Nanobody design against a YcfA family protein

This site on the YcfA family protein poses a problem of mixed chemistry. Its helices present leucines and aromatic rings, bordered by charged residues and an acidic tail, so a binder must cover nonpolar surface without burying unpaired charges. All structures and binding effects described here are computational predictions, not measurements.

Target sequence: MGKYEKLLFQILRGSSDANISFSDLVKLLSHFGFEMRVKGSHHIFRKDGVEERPNLQKEGSKAKPYQVKQVRNLILKYKLGDEE

Starting nanobody: QVQLQESGGGLVQAGDSLRLSCAASGRTSNIFINGWFRQAPGKEREFVAGIGVSDGSTHYADFVKGRFTISRDNVKNTVYLQMNSLKPEDTAVYYCAAFVMYRRGGPDLISAYWGQGTQVTVSS

Here is the predicted structure of the unmutated complex.
């Protein structure tokens, strides 16, 4: 619980975009219910109800700031909660 | 599911204070983060403040610079944003949010719920 809480705040604040682990970003998308497919170095994400299909290419251990911004914008754009 | 209702917005003068409230109802026990966001005309929605439910930790966007304070009443499931020293650039629709985590029968899933928003207008 606290691990995802800290990561989510880091992403939402937008002041730490250069210091987000690529693997942590991928895990966060999975927790938001995205399905992932790996094709080479590309990590391709898909979720029913979300038009965007993020294509994140791994180039080292840290996510690129534009990838973090892309994920933040998805979290902010899809304002309705899912039922479980 | 979670329903969120904001209140407390309005028209104020630069330098004034305003207190926003956000009441949560429904399945509130799984909320792990509450937050305030804002969206000015022609801009993207941006983070203002957040609070961790379990540890009470608070987080603020850099532009807040000590002017705003987030707090939570755990009994009433109500989140507040005390806004002091308001500036014209604070003019926006303010949204409260709840992030929930579900652990039933599989991997943890996070969902976000949003209020309808409340208008804050700060005139010079």
């Amino acid at each position: 619980m606290g691990k995802y809480e800290k990561l989510l705040f880091q992403i939402l604040r937008g002041s730490s975009d250069a210091n987000i682990s690529f693997s942590d970003l991928v895990k966060l998308l999975s927790h938001f219910g995205f399905e992932m497919r790996v094709k080479g170095s590309h990590h391709i994400f898909r979720k029913d109800g979300v038009e965007e299909r993020p294509n994140l290419q791994k180039e080292g251990s840290k996510a690129k700031p534009y990838q973090v911004k892309q994920v933040r914008n998805l979290i902010l754009k899809y304002k309705l909660g899912d039922e479980e | 599911q979670v329903q969120l209702q904001e209140s407390g917005g309005g028209l104020v003068q630069a330098g004034d204070s305003l207190r926003l409230s956000c009441a949560a109802s429904g399945r509130t026990s799984n909320i792990f983060i509450n937050g305030w966001f804002r969206q000015a005309p022609g801009k993207e929605r941006e983070f203002v403040a957040g609070i961790g439910v379990s540890d009470g930790s608070t987080h603020y966007a850099d532009f807040v610079k000590g002017r705003f304070t987030i707090s939570r009443d755990n009994v009433k499931n109500t989140v507040y944003l005390q806004m002091n020293s308001l500036k014209p650039e604070d003019t926006a629709v303010y949204y409260c949010a709840a992030f929930v985590m579900y652990r039933r029968g599989g991997p943890d899933l996070i969902s976000a719920y949003w209020g309808q928003g409340t208008q804050v207008t700060v005139s010079s």

Numbering is sequential along each chain, rather than by an antibody scheme. Initially, binder Ile33 (CDR1), Phe37 and Phe47 (framework) and Phe99 (CDR3) cover the target's Leu8, Phe9 and Leu12 between them, while CDR3 also runs past target His31. Each step edits the template, the best design so far.

Step 1. Aspartate in place of Ile33, with tyrosine in place of Arg103 and histidine in place of Tyr113 in CDR3, probably makes a far worse binder. No reliable pose emerges. Arg103 and Tyr113 only graze the target, whereas Ile33 lies against its Glu5, Leu8 and Phe9. A carboxylate beside an acid and two nonpolar groups is the likeliest cause, although it is not tested alone.

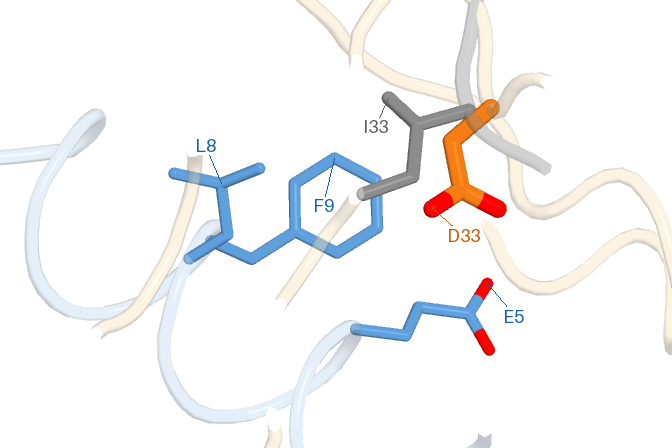
Aspartate (new, orange) in place of Ile33 (old, gray), overlaid on the template's pose beside target Glu5, Leu8 and Phe9 (blue). Throughout, dashed lines are the polar contacts of just the one model drawn; the text goes by what most predictions agree on, which may be fewer bonds.

Step 2. With proline in place of Asp108, arginine in place of Leu109 and leucine in place of Ala112, all in CDR3, the predicted hold on the target is stronger. Where Leu109 makes little contact, arginine rests on target His31 and forms a salt bridge with Asp82. Pro108 keeps the backbone hydrogen bond to that histidine and adds packing, while Leu112 reaches target Ile75. Any of these may contribute, and all three enter the template.

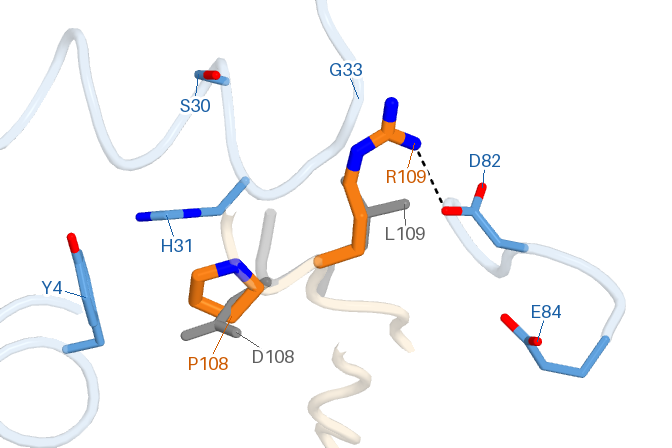
Arginine in place of Leu109 and proline in place of Asp108, near target His31 and Asp82.

Step 3. The mutant with histidine in place of both Arg109 and Ile110 (CDR3) shows diminished binding in the model. Position 110 retains its backbone hydrogen bond to target His31 and its packing on His31 and Phe32. His109, shorter and mostly uncharged, loses the salt bridge, and the binder's CDR1 slips off target Leu8. The template stands.

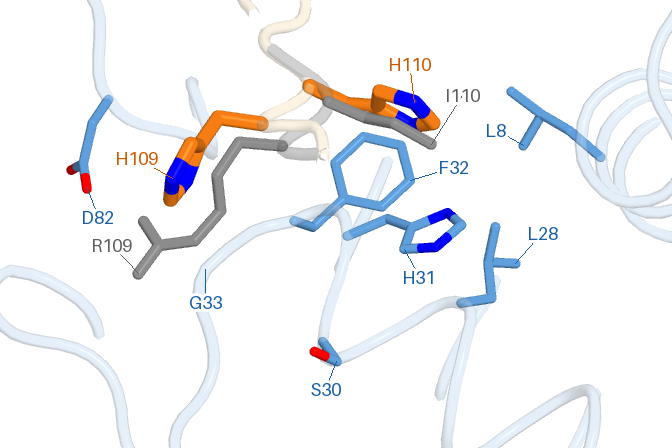
Histidine in place of Ile110 and Arg109, near target His31, Phe32 and Asp82.

Step 4. Once threonine in place of Asp55 (CDR2), valine in place of Ile110 and asparagine in place of both Tyr102 and Tyr113 are considered, binding is expected to decrease. Thr55 replaces a like-charge approach to target Glu5 with a hydrogen bond, Val110 keeps the isoleucine's partners, and neither tyrosine has a steady contact to lose. However, binder Arg109 loses its salt bridge and Met101 leaves target Tyr4, which may outweigh the local gain.

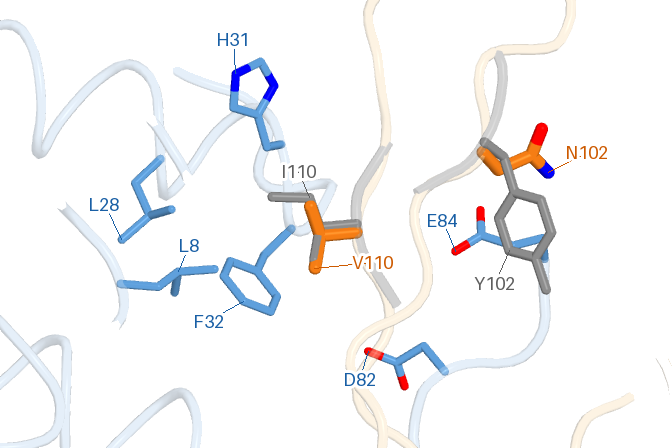
Valine in place of Ile110 and asparagine in place of Tyr102, with target His31, Phe32 and Asp82.

Step 5. Given leucine in place of Ile33, tyrosine in place of Gly52 (CDR2), lysine in place of Arg109 and asparagine in place of Ile110, predicted affinity falls sharply. The pose shifts. Tyr52 finds target Met1 and Phe9, but Leu33 keeps only Phe9 and Lys109 has no steady partner. Asn110 abandons target His31 and Phe32 for the backbone of Gly81 and Glu83, suggesting that a small polar side chain anchors this loop poorly.

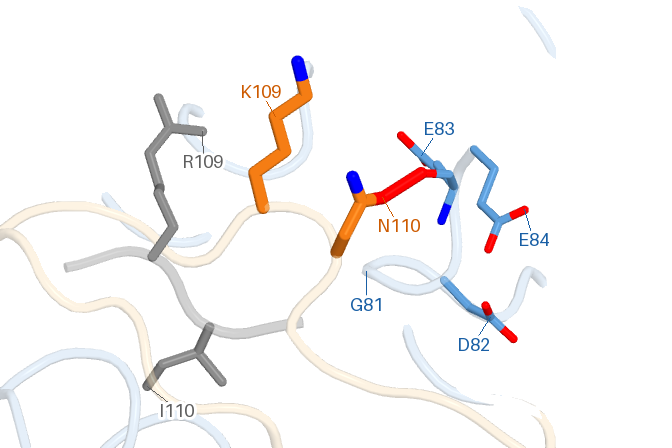
Asparagine in place of Ile110 and lysine in place of Arg109 near target Gly81 to Glu84, with the template laid onto the new pose.

Step 6. For isoleucine in place of His59 (CDR2), lysine in place of Tyr102 and tryptophan in place of Ile110, the computed consequence is a loss of binding. Each gains target contacts: Ile59 adds Arg13, Lys102 meets Glu84, and Trp110 extends to Tyr4, Glu5, Leu8 and Leu28. Yet binder Phe32 and Ile33 both lose target Leu8, so the large indole may displace existing packing.

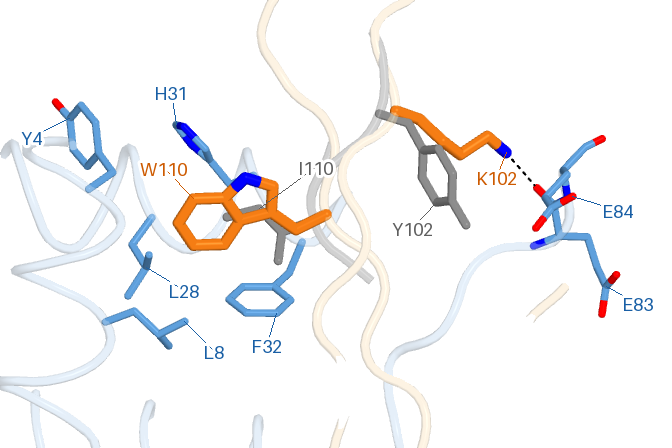
Tryptophan in place of Ile110 and lysine in place of Tyr102, with target Tyr4, Leu8, His31 and Glu84.

Step 7. Tryptophan in place of Gly50 (CDR2) and leucine in place of Ile110 probably give a worse binder. Leu110 reproduces the old contacts, and Trp50 covers target Leu8, Phe9 and Leu12 where glycine hardly reaches. Binder Ile33 meanwhile loses the first two, and Tyr60 loses its backbone hydrogen bond to target Arg13. Added bulk again seems to compete for occupied surface.

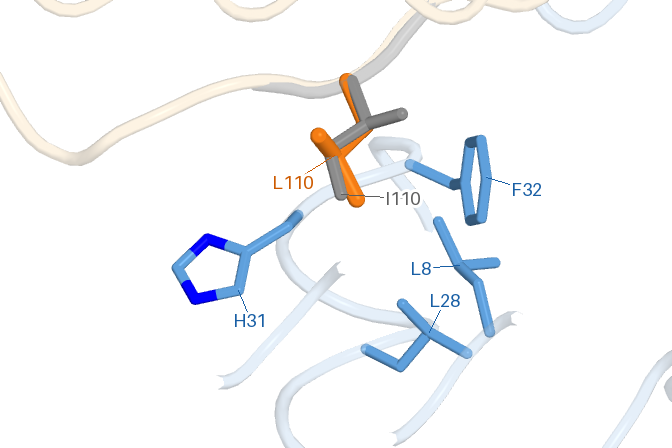
Leucine in place of Ile110, beside target Leu8, Leu28, His31 and Phe32.

Step 8. With histidine in place of Ser54 (CDR2) and, in CDR3, methionine in place of Phe99, threonine in place of Tyr102 and arginine in place of Ser111, the modelled hold is much weaker. The Phe99 ring spans target Leu8, Leu12, Phe32 and Ile75; flexible methionine reaches only Leu8 and Phe9. Arg111 moves a hydrogen bond from the target's Asp82 backbone to that of Glu83, and the Arg109 salt bridge disappears. His54 and Thr102 find no steady partners. Loss of the central ring is a plausible, unisolated cause.

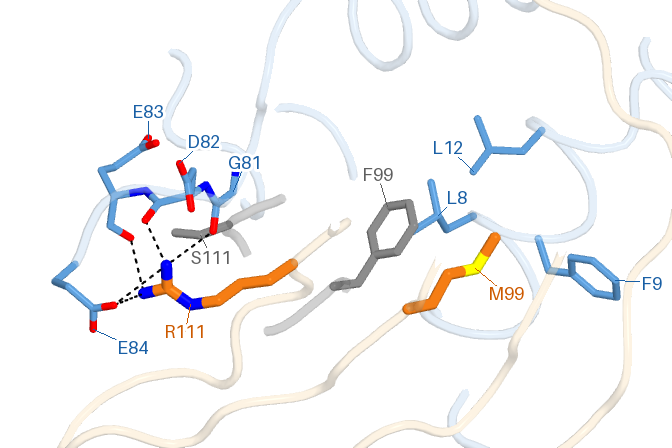
Methionine in place of Phe99 and arginine in place of Ser111, with target Leu8, Phe9, Leu12 and Asp82.

Step 9. In the mutant with alanine in place of both Gly52 and Leu112 and glutamate in place of Pro108, predicted binding is roughly preserved. Ala52 gains target Met1, Glu108 largely lets go of His31, and Ala112 trades packing on Ile75 for a backbone hydrogen bond with Leu80. These changes may offset one another, and the template is retained.

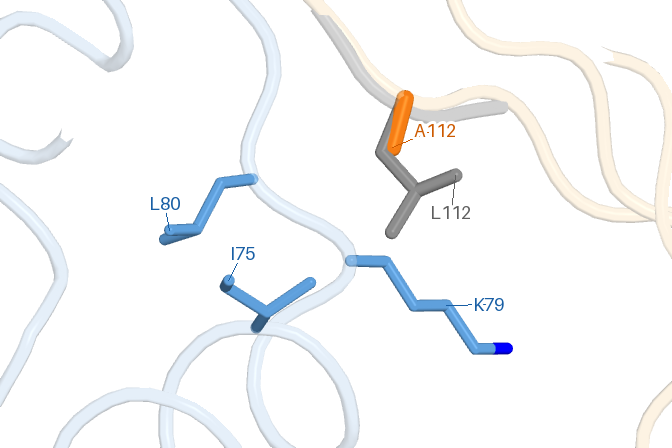
Alanine in place of Leu112, near target Ile75, Lys79 and Leu80.

Step 10. With glutamate in place of Tyr102, asparagine in place of Arg109 and valine in place of Ile110, binding is expected to decrease relative to the template. Glu102 brings a like charge near target Asp82 just as Asn109 gives up the salt bridge, presumably a poor combination at an acidic tail. Val110 keeps its partners, but binder packing on target Tyr4 and Leu8 recedes.

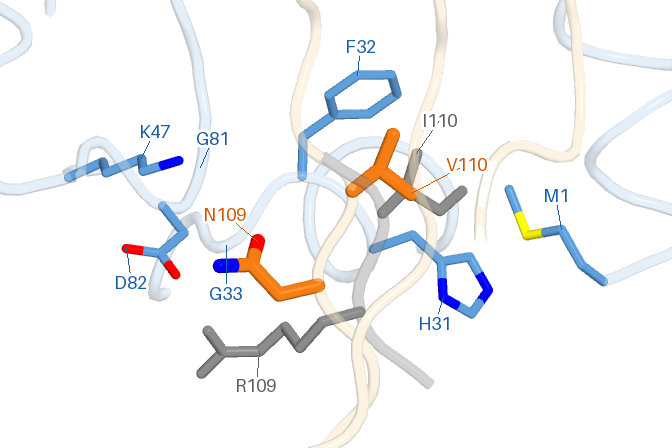
Valine in place of Ile110 and asparagine in place of Arg109, near target His31, Phe32 and Asp82.

Step 11. Given alanine in place of Gly52 and tryptophan in place of Met101 (CDR3), affinity is predicted to increase. Met101 touches target Met1 and Tyr4; the broad indole spans Tyr4 and His31, both suitable partners for a ring. Ala52 takes up target Met1, and binder Asp55 no longer crowds Glu5. Ala52 also appears in the neutral step 9, which points to the tryptophan without isolating it. Both edits are carried forward.

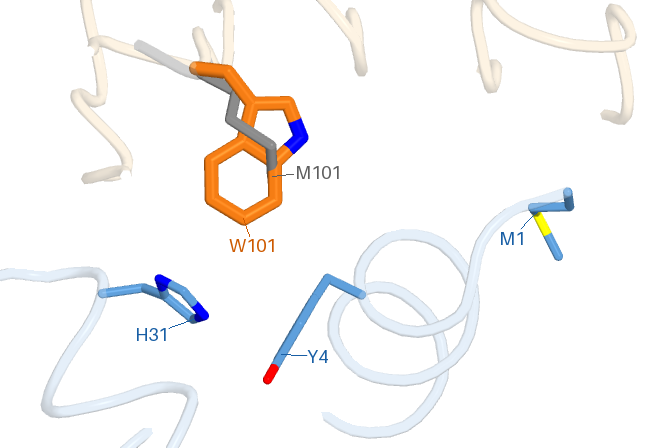
Tryptophan in place of Met101, with target Met1, Tyr4 and His31.

Step 12. For threonine in place of Val100, glutamate in place of Pro107, asparagine in place of Pro108 and glycine in place of Ser111, all in CDR3, the computed consequence is a gain. Local contacts explain little: positions 100 and 107 have no steady partners, Asn108 keeps the existing backbone bond, and Gly111 loses serine's hydrogen bond. Elsewhere, binder Glu44, Tyr113 and Trp114 gain contacts with target Asn73, Lys79 and Tyr78, respectively, perhaps because a more flexible loop settles differently. All four edits join the template.

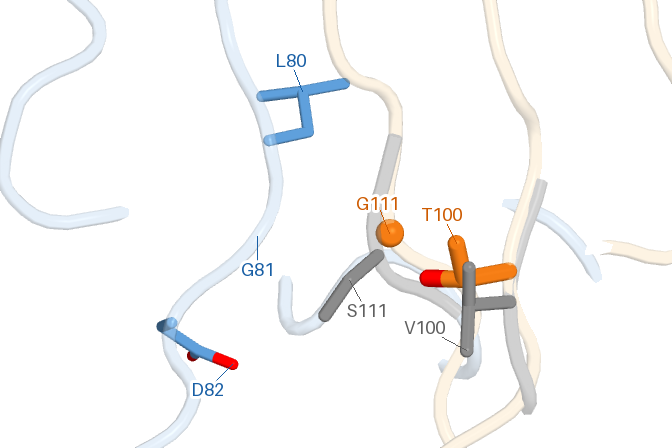
Glycine in place of Ser111 and threonine in place of Val100, with target Leu80, Gly81 and Asp82.

Step 13. Methionine in place of Phe32 (CDR1), aspartate in place of Gly50, isoleucine in place of Arg109 and arginine in place of Leu112 probably make a far worse binder. The model finds no dependable pose. The edits remove a ring from target Glu5 and Leu8, eliminate the salt bridge, and put charges near target Phe9 and Leu80. Their individual costs cannot be separated.

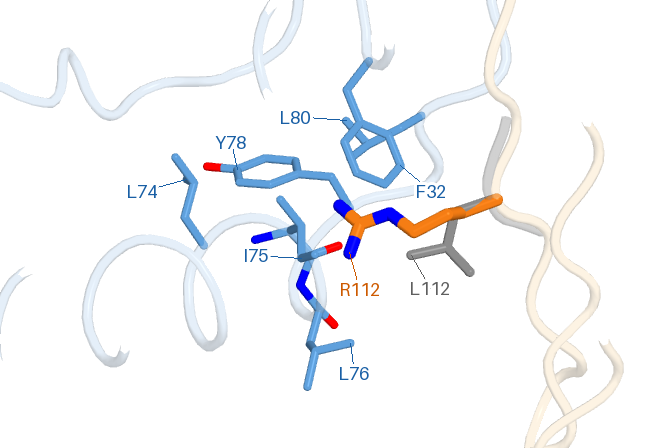
Arginine in place of Leu112, overlaid on the template's pose near target Ile75, Leu76 and Leu80.

Step 14. With serine in place of Asn30 (CDR1) and glutamate in place of Asn108, the predicted hold is essentially unchanged. Neither residue at position 30 engages the target steadily, and position 108 bonds to target His31 through its backbone, which plausibly leaves the side chain free to vary. The edits are not kept.

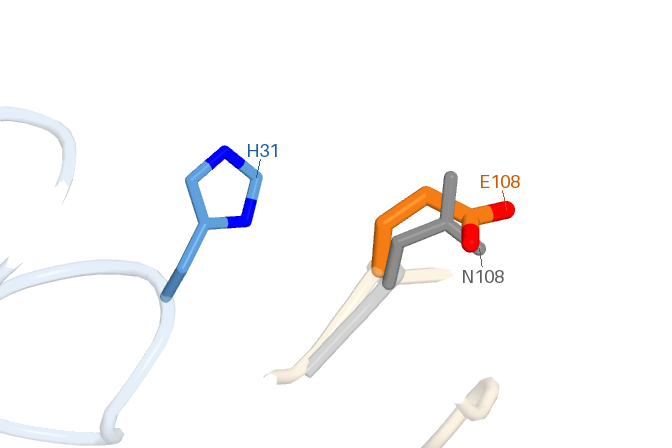
Glutamate in place of Asn108, beside target His31.

Step 15. In the mutant with glutamate in place of Ser29 (CDR1), serine in place of Asn30 and glutamate in place of Asn108, modelled binding is about preserved. Position 29 has no steady contact before or after, and the backbone bond to target His31 persists. The template stays.

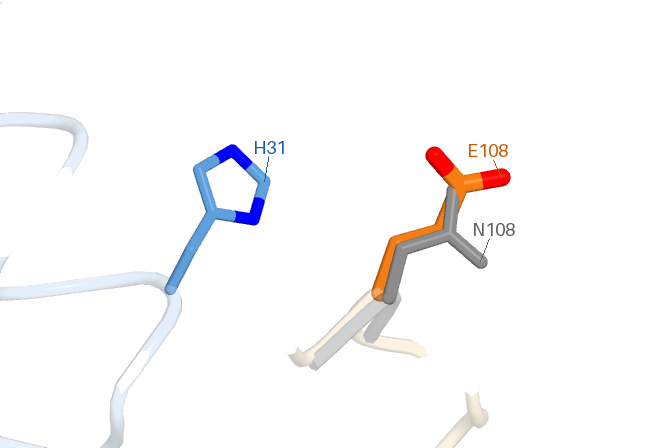
Glutamate in place of Asn108, with target His31.

Step 16. Once valine in place of Thr100 accompanies the three edits of step 15, binding is expected to decrease. Only this reversion separates the two variants, so threonine appears preferable here. Neither side chain steadily touches the target, and although binder Glu44 loses its packing on target Asn73, the contacts offer no direct explanation. An effect on loop shape is possible.

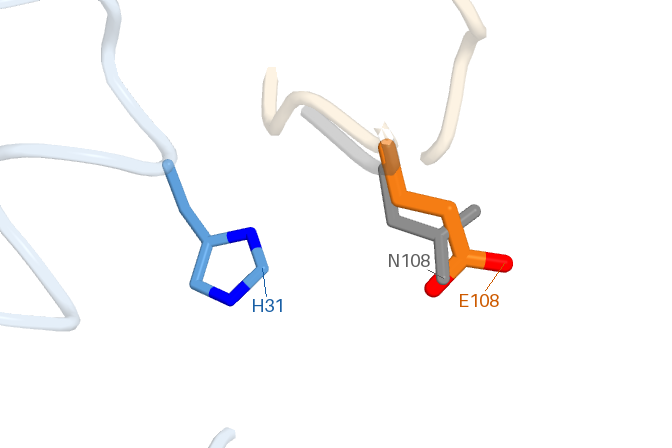
Glutamate in place of Asn108, next to target His31.

Step 17. Given serine in place of Asn30, threonine in place of Ser57 (CDR2), glutamate in place of Asn108 and alanine in place of Leu112, predicted affinity stays about level. Positions 30 and 57 remain without steady partners, while 108 and 112 keep their backbone bonds to target His31 and Leu80. Packing elsewhere shows both gains and losses. As in step 9, the leucine side chain seems dispensable, but the template is retained.

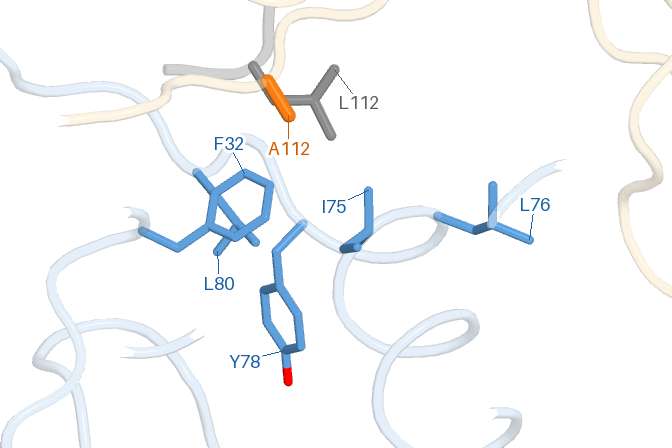
Alanine in place of Leu112, near target Ile75, Leu76 and Leu80.

The best design is that of step 12, which accumulates the edits of steps 2, 11 and 12. Its interface is confidently modelled, and it is predicted to bind far better than the starting nanobody.

Final sequence: QVQLQESGGGLVQAGDSLRLSCAASGRTSNIFINGWFRQAPGKEREFVAGIAVSDGSTHYADFVKGRFTISRDNVKNTVYLQMNSLKPEDTAVYYCAAFTWYRRGGENRIGLYWGQGTQVTVSS

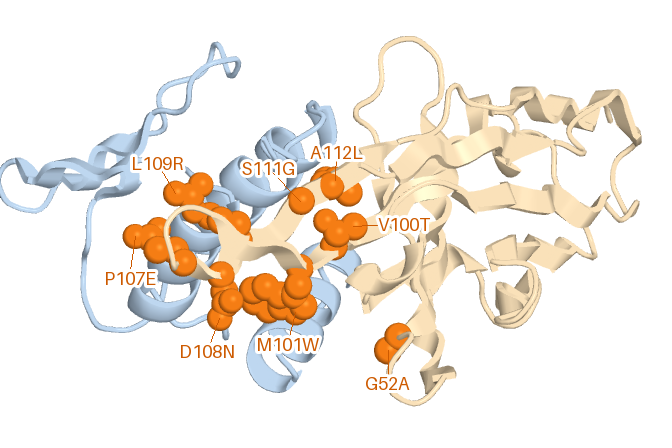
The final complex, with the target pale blue, the binder pale orange and side chains that differ from the start as orange spheres.

The predictions favor a nonpolar core in which binder Phe32, Ile33, Phe37, Phe47 and Phe99 cover the target's Leu8, Phe9 and Leu12. Around target His31, they favor an aromatic side chain at binder position 101, isoleucine at 110 with its backbone hydrogen bond, and arginine at 109 reaching target Asp82. Threonine is preferred at 100, while 29, 30, 57, 108 and 112 tolerate some variation. Although most edits are tested only in combination, the predictions argue against charges near the nonpolar core, an acid at 102 facing the acidic tail, and bulk at 50 or 110 that displaces existing packing.